The binder covered a patch of bacterial 7,8-dihydroneopterin aldolase where a helix, β-strands and neighbouring loops present aromatic and aliphatic side chains among charged and polar ones.

Target sequence: MSKITIADLEVFYCVGVSDEERAKPQRLLITVDMNFDFSSAAIADRITKTIDYFQVSQKLLDFGKERNWKLIERLASEISDMILSEFQPAAVNVQVKKFAIPQAAYVAVSLTKSRGGSGVVKRAGWGTQ

Starting sequence of the 63-residue helical minibinder: QSPEELLYFTRNQFEAFKIYYQSKLEAEKDPAKYKKLMKEYEERLAYYQRLLAELEAAAKASQ

The two are predicted to dock like this:
Amino acid sequence: MSKITIADLEVFYCVGVSDEERAKPQRLLITVDMNFDFSSAAIADRITKTIDYFQVSQKLLDFGKERNWKLIERLASEISDMILSEFQPAAVNVQVKKFAIPQAAYVAVSLTKSRGGSGVVKRAGWGTQ
Amino acid sequence: QSPEELLYFTRNQFEAFKIYYQSKLEAEKDPAKYKKLMKEYEERLAYYQRLLAELEAAAKASQ
Repeated sequence: MSKITIADLEVFYCVGVSDEERAKPQRLLITVDMNFDFSSAAIADRITKTIDYFQVSQKLLDFGKERNWKLIERLASEISDMILSEFQPAAVNVQVKKFAIPQAAYVAVSLTKSRGGSGVVKRAGWGTQ
Repeated sequence: QSPEELLYFTRNQFEAFKIYYQSKLEAEKDPAKYKKLMKEYEERLAYYQRLLAELEAAAKASQ
């Protein structure tokens, strides 16, 4: 299945376990992979046949307004829910990078959600019989 | 509405960007790391200022 990627989008969200950390914006890099069959858009050359990644980026830039989170896991989950709801890809993978450990290049969490609910999970051994 | 909203979001991100880097610069005690951080801040500050000027022009053109 084809996909659309927005890689390392810089955002400044209020995130952190302690109240002090969470009171100030933290630099994060967001990567979003949206699984979406855009074969129709590739043929028709029309924006209405695909997910407009410019619109997704604007939504992400606004996502932290008047909001905060303790955990980047929760943030990643809420971003994935928003993208599924508003842009309706078949699936979305969200990665959040945070620069919390000076000795590491970054810490990251990553998760995937699919349309059709959390109970729809890919299993090893897809049947081809 | 899109040009004006994009300008609004970018202004908010620019303010948060400045707060983040100013806090990191104030906390950094290692002169070599401070110099690298200051250079990064200055380069990205110039980028944000150019982007905002472009978005302000685009928002005026849409009126």

All structures and outcomes were computed predictions, and nothing was measured in the laboratory. Each mutant was made from the current lead, the best design up to that point, and compared with it.

## Mutant 1: L6M and Y8S

The L6M and Y8S pair ranked about level with the starting design, which was retained. In the binder's first helix, Leu6 had rested against target Gln58, and Tyr8 had hydrogen-bonded to target Lys65. The mutant could not be placed reliably on the target, so its contacts offered no explanation.

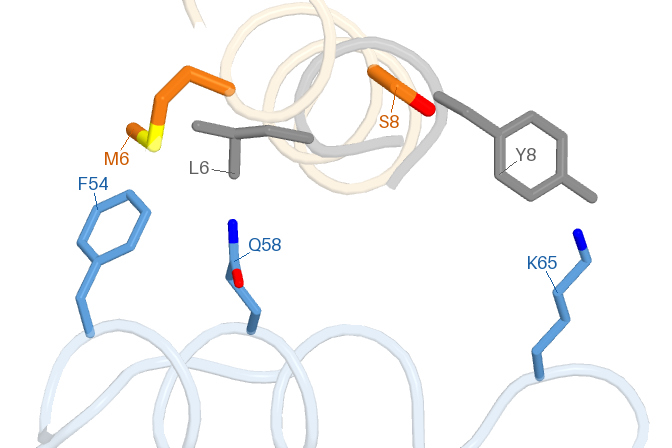
L6M and Y8S near target Phe54, Gln58 and Lys65, with old side chains in gray, new ones in orange and target residues in blue. Dashes in these pictures mark polar contacts in a single prediction; only those that persist from model to model count as bonds in the text.

## Mutant 2: F17M

F17M was predicted to strengthen binding and was carried forward. Both side chains lay against target Phe12 from the first helix, but flexible methionine may have fitted that ring better. Binder Arg44 also lost its close approach to the like-charged target Arg27.

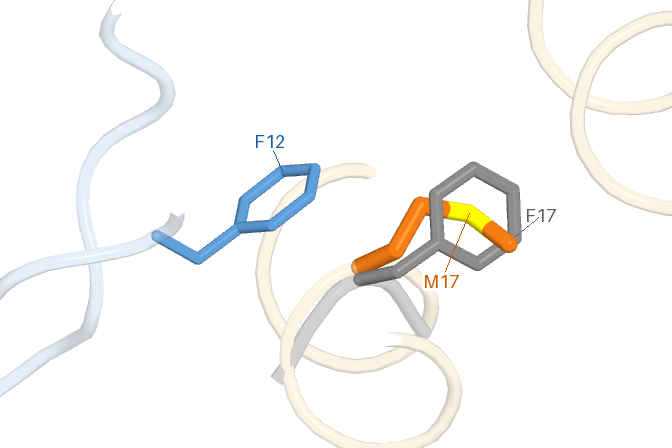
F17M beside target Phe12.

## Mutant 3: Q13F and Y48K

Together, Q13F and Y48K ranked lower and were discarded. In the current lead, binder Gln13 hydrogen-bonded to the backbone of target Glu10, and Tyr48, on the second helix, also bonded to that glutamate. A phenylalanine side chain cannot make such a bond, but the mutant's placement was uncertain and neither mutation could be blamed individually.

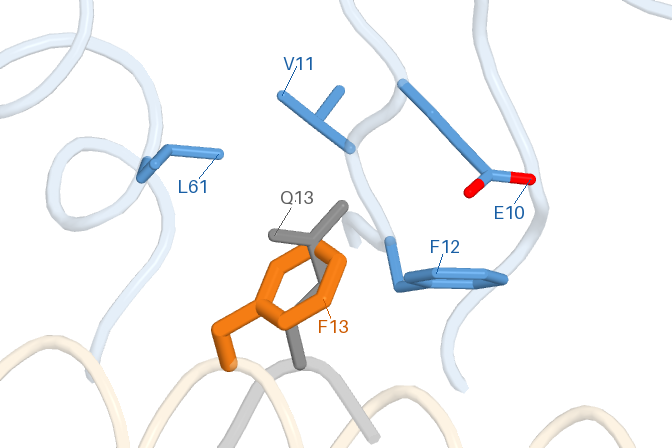
Q13F with target Glu10, Val11, Phe12 and Leu61.

## Mutant 4: Q13N

Q13N came out ahead in the prediction and entered the current lead. Asparagine preserved the hydrogen bond to the backbone of target Glu10 and added contact with target Phe12. The shorter amide plausibly allowed a closer fit while still satisfying the backbone.

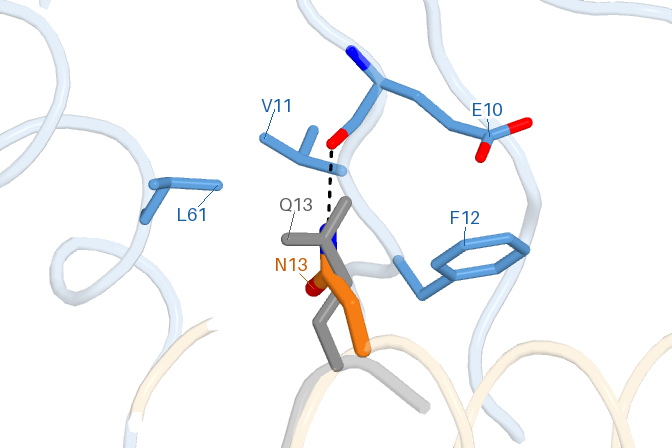
Q13N among target Glu10, Val11, Phe12 and Leu61.

## Mutant 5: L6Q and F9I

Combining L6Q with F9I was predicted to boost binding greatly, and both were kept. Binder Gln6 lay against target Phe54, as Leu6 had in the preceding lead. Ile9, a helical turn along, retained the contacts of Phe9 with target Leu61 and Asp62 but not Gln58.

Elsewhere, binder Asn13 switched its hydrogen bond from the backbone of target Glu10 to that of Leu61. Target Phe12 lost contact with binder Asn13 and Ala16 and gained Tyr21, while binder Tyr8 settled against target Lys65. These changes suggested that the whole helix had reseated, although this comparison could not separate the two mutations.

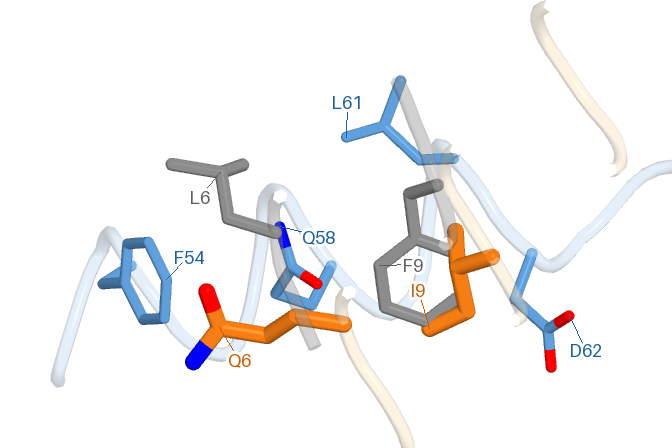
F9I and L6Q with target Phe54, Gln58, Leu61 and Asp62.

## Mutant 6: I9V

I9V was expected to hurt binding and was dropped. Valine still reached target Leu61 and Asp62 but, being one carbon smaller, probably filled the space less well. Binder Ala16 replaced Tyr21 against target Phe12, and binder Arg44 no longer pressed on target Glu10 or lay close to Arg27.

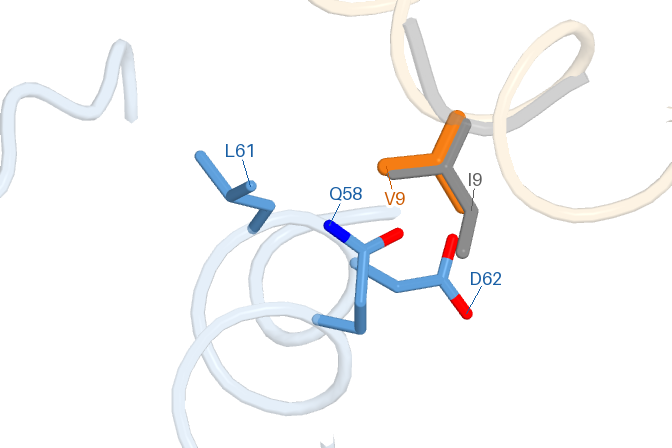
I9V near target Gln58, Leu61 and Asp62.

## Mutant 7: Y20S

Y20S ranked lower, so tyrosine stayed. From the first helix, binder Tyr20 had spanned target Phe12, Gln26 and Arg27. Serine kept only Phe12 of these and added a hydrogen bond to the backbone of target Pro25, which apparently did not compensate for the broad aromatic surface.

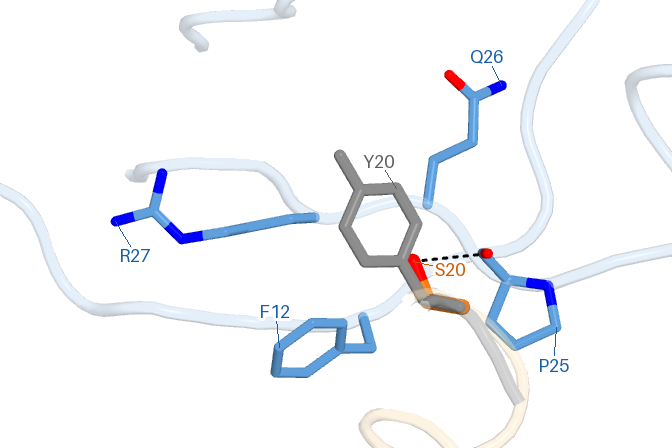
Y20S with target Phe12, Pro25, Gln26 and Arg27.

## Mutant 8: A16V

A16V came out far behind in the prediction and was rejected. Binder Ala16 had touched only target Pro25, whereas valine touched Phe12 too, and binder Tyr20 gained contact with Pro25. The added contacts did not explain the decline. One possibility was that a β-branched residue crowded a closely fitting part of the helix.

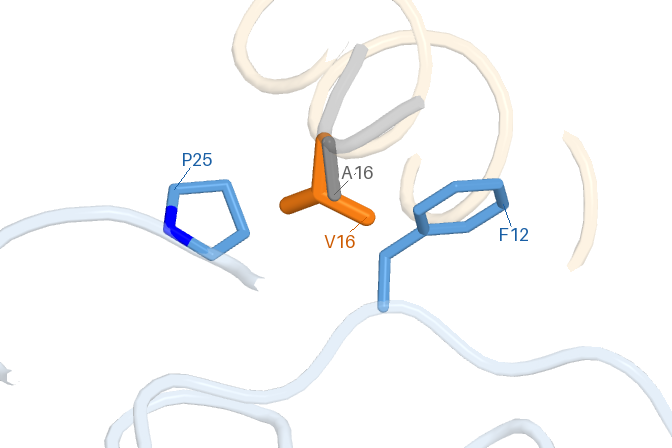
A16V beside target Phe12 and Pro25.

## Mutant 9: Q6L

The reversion Q6L was predicted to weaken binding and was not kept. Leucine lay against target Gln58 instead of Phe54, while binder Tyr21 lost its packing against target Phe12, as did binder Arg44 against target Glu10. This single change indicated that Gln6 itself contributed to the current lead, perhaps by influencing how the helix sat.

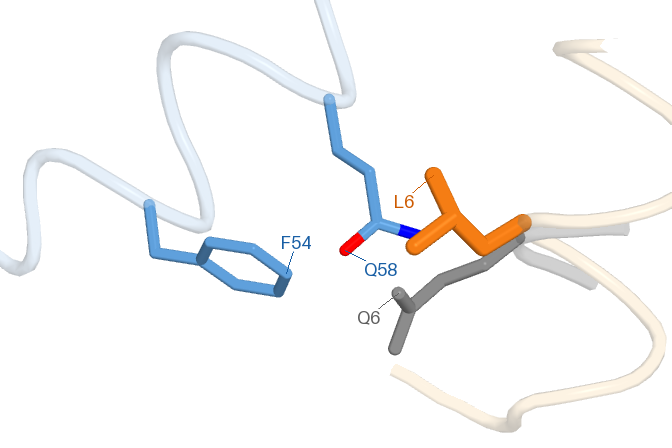
Q6L near target Phe54 and Gln58.

## Mutant 10: Q1E and Y21E

The mutant carrying Q1E and Y21E ranked far lower and was set aside. At the binder's N-terminus, Glu1 touched target Gln58 just as Gln1 had. Glu21, however, found no lasting partner, whereas Tyr21 had met target Phe12. Either the lost aromatic packing or the added negative charge could have been responsible.

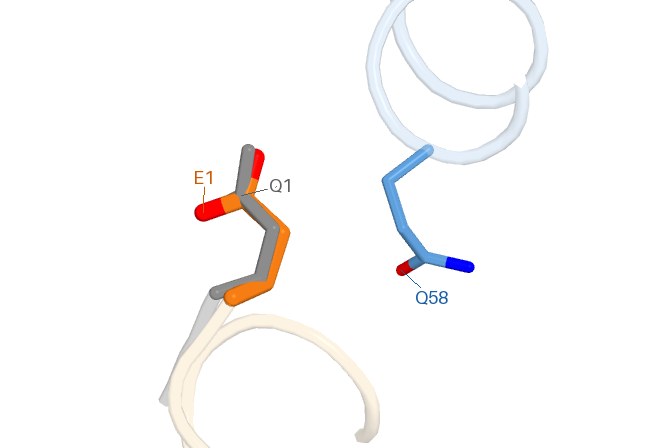
Q1E beside target Gln58.

## Mutant 11: M17F and I19E

M17F with I19E was predicted to diminish binding sharply, leaving the current lead unchanged. Binder residues 17 and 19 still contacted target Phe12 and Pro25, respectively. Binder Tyr21 left Phe12, while binder Tyr48 gained a hydrogen bond to target Glu10. Phenylalanine had already ranked below methionine in an earlier background, and a carboxylate against nonpolar proline may have added a further cost.

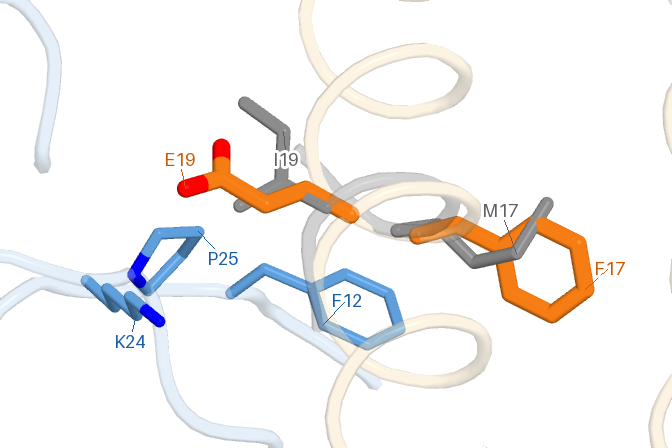
I19E and M17F with target Phe12, Lys24 and Pro25.

## Mutant 12: M17R

M17R was expected to hurt binding severely, and methionine was retained. Arginine kept contact with target Phe12 and formed a salt bridge with Glu10. However, binder Asn13 lost its bond to the backbone of target Leu61, and binder Ile19 and Tyr21 parted from target Pro25 and Phe12, respectively. Accommodating the long, charged side chain seemingly cost more than the salt bridge returned.

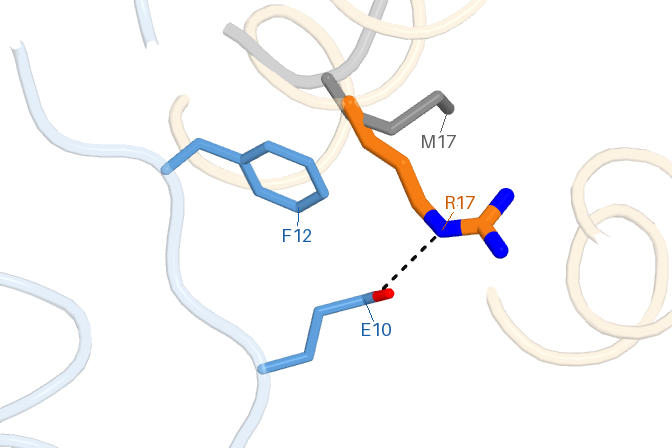
M17R near target Glu10 and Phe12.

## Mutant 13: Y8K and Y47R

Y8K and Y47R together ranked higher, and both joined the current lead. Binder Tyr8 had packed against and hydrogen-bonded to target Lys65, whereas Lys8 made no persistent contact. On the second helix, Arg47 grazed target Glu10, where Tyr47 had had no stable partner. These contacts explained little. Added positive charge might have suited the acidic target residues Glu10 and Asp62, but neither mutation was tested alone.

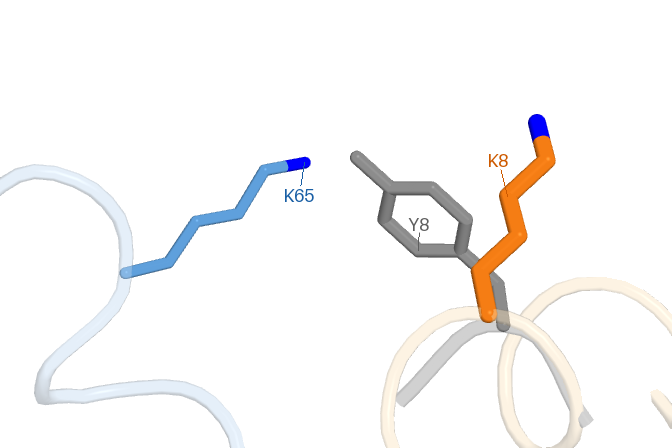
Y8K with target Lys65.

## Mutant 14: M17L

M17L came out behind in the prediction and was not adopted. Leucine met target Phe12 just as methionine did, so the contacts did not distinguish them. Taken with the phenylalanine and arginine variants, the result suggested a preference for an unbranched, uncharged side chain.

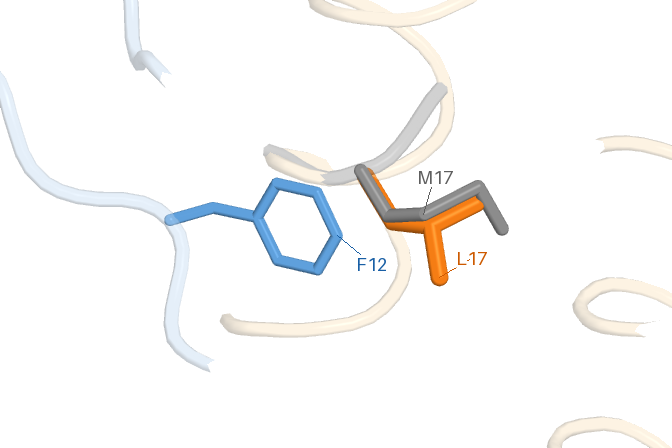
M17L beside target Phe12.

## Mutant 15: I9R and S23D

Pairing I9R with S23D was predicted to weaken binding greatly, and neither was kept. Binder Arg9 maintained contact with target Leu61, formed a salt bridge with Asp62, and hydrogen-bonded to the side chain and backbone of Gln58. Further along the helix, Asp23 formed a salt bridge with target Lys24, which Ser23 had only brushed. The new polar interactions may not have repaid the cost of stripping water from the charges and giving up isoleucine's nonpolar fit.

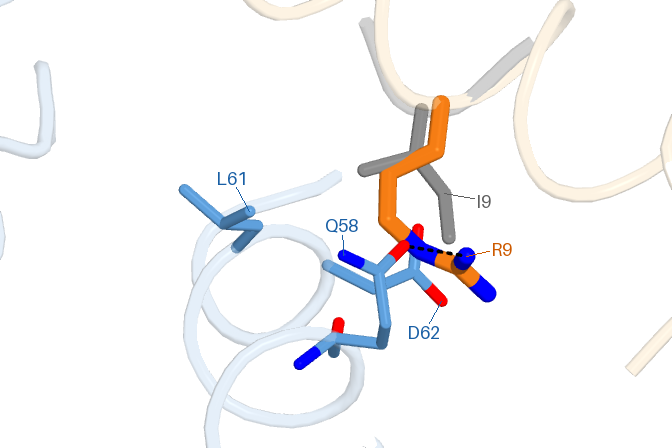
I9R among target Gln58, Leu61 and Asp62.

## Mutant 16: Q6I

Q6I left predicted binding essentially unchanged, so glutamine remained. Isoleucine preserved the contact with target Phe54 and added one with Gln58. An amide therefore appeared unnecessary at binder position 6, and side-chain shape may have mattered more than polarity.

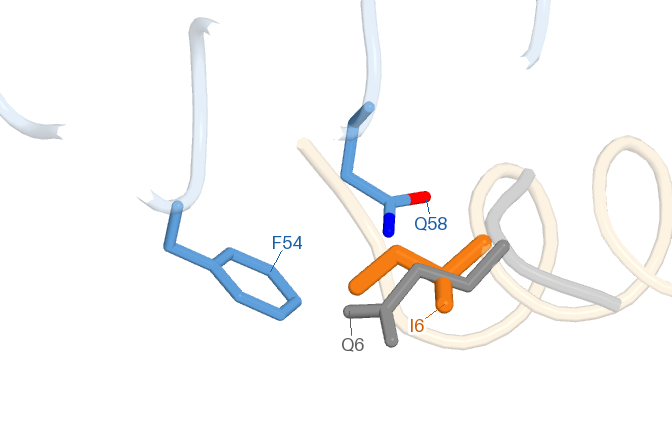
Q6I near target Phe54 and Gln58.

## The final design and the target's preferences

Mutant 13 was the best design overall and ranked far higher than the start, with a confidently predicted interface. It carried L6Q, Y8K, F9I, Q13N, F17M and Y47R.

Final sequence: QSPEEQLKITRNNFEAMKIYYQSKLEAEKDPAKYKKLMKEYEERLARYQRLLAELEAAAKASQ

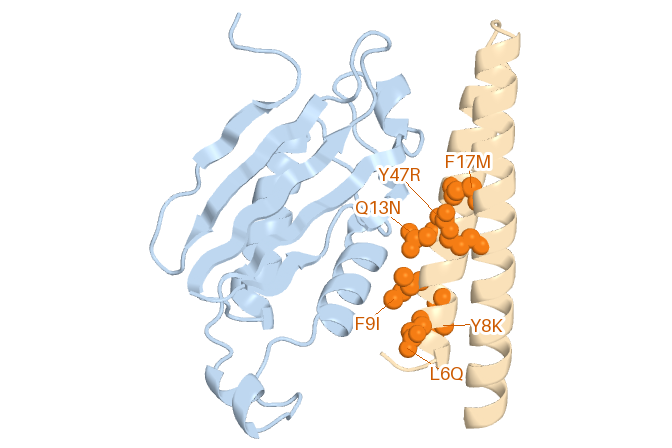
The final complex, with the target in pale blue, the binder in pale orange and side chains that differ from the start as orange spheres.

The predictions favored an interface carried mainly by the binder's first helix. Against the target helix, they preferred glutamine or isoleucine at binder position 6 beside Phe54, isoleucine at 9 over Leu61 and Asp62, and asparagine at 13 to bond with the backbone. Around target Phe12 and Pro25, they favored a small residue at binder position 16, flexible methionine at 17 and a broad aromatic ring at 20. Binder Ile19 and Tyr21 completed this patch, although the support for them, as for Lys8 and Arg47, came only from paired mutations. From the second helix, Arg44 supplied a salt bridge to target Glu10 but was never varied.

The predictions disfavored enlarging binder position 16 to valine, trimming 9 to valine or 20 to serine, and placing leucine at 6 or 17. Above all, they argued against charge in the nonpolar contacts: every mutant with a charged residue at binder position 9, 17, 19 or 21 ranked far lower, even when it formed new salt bridges.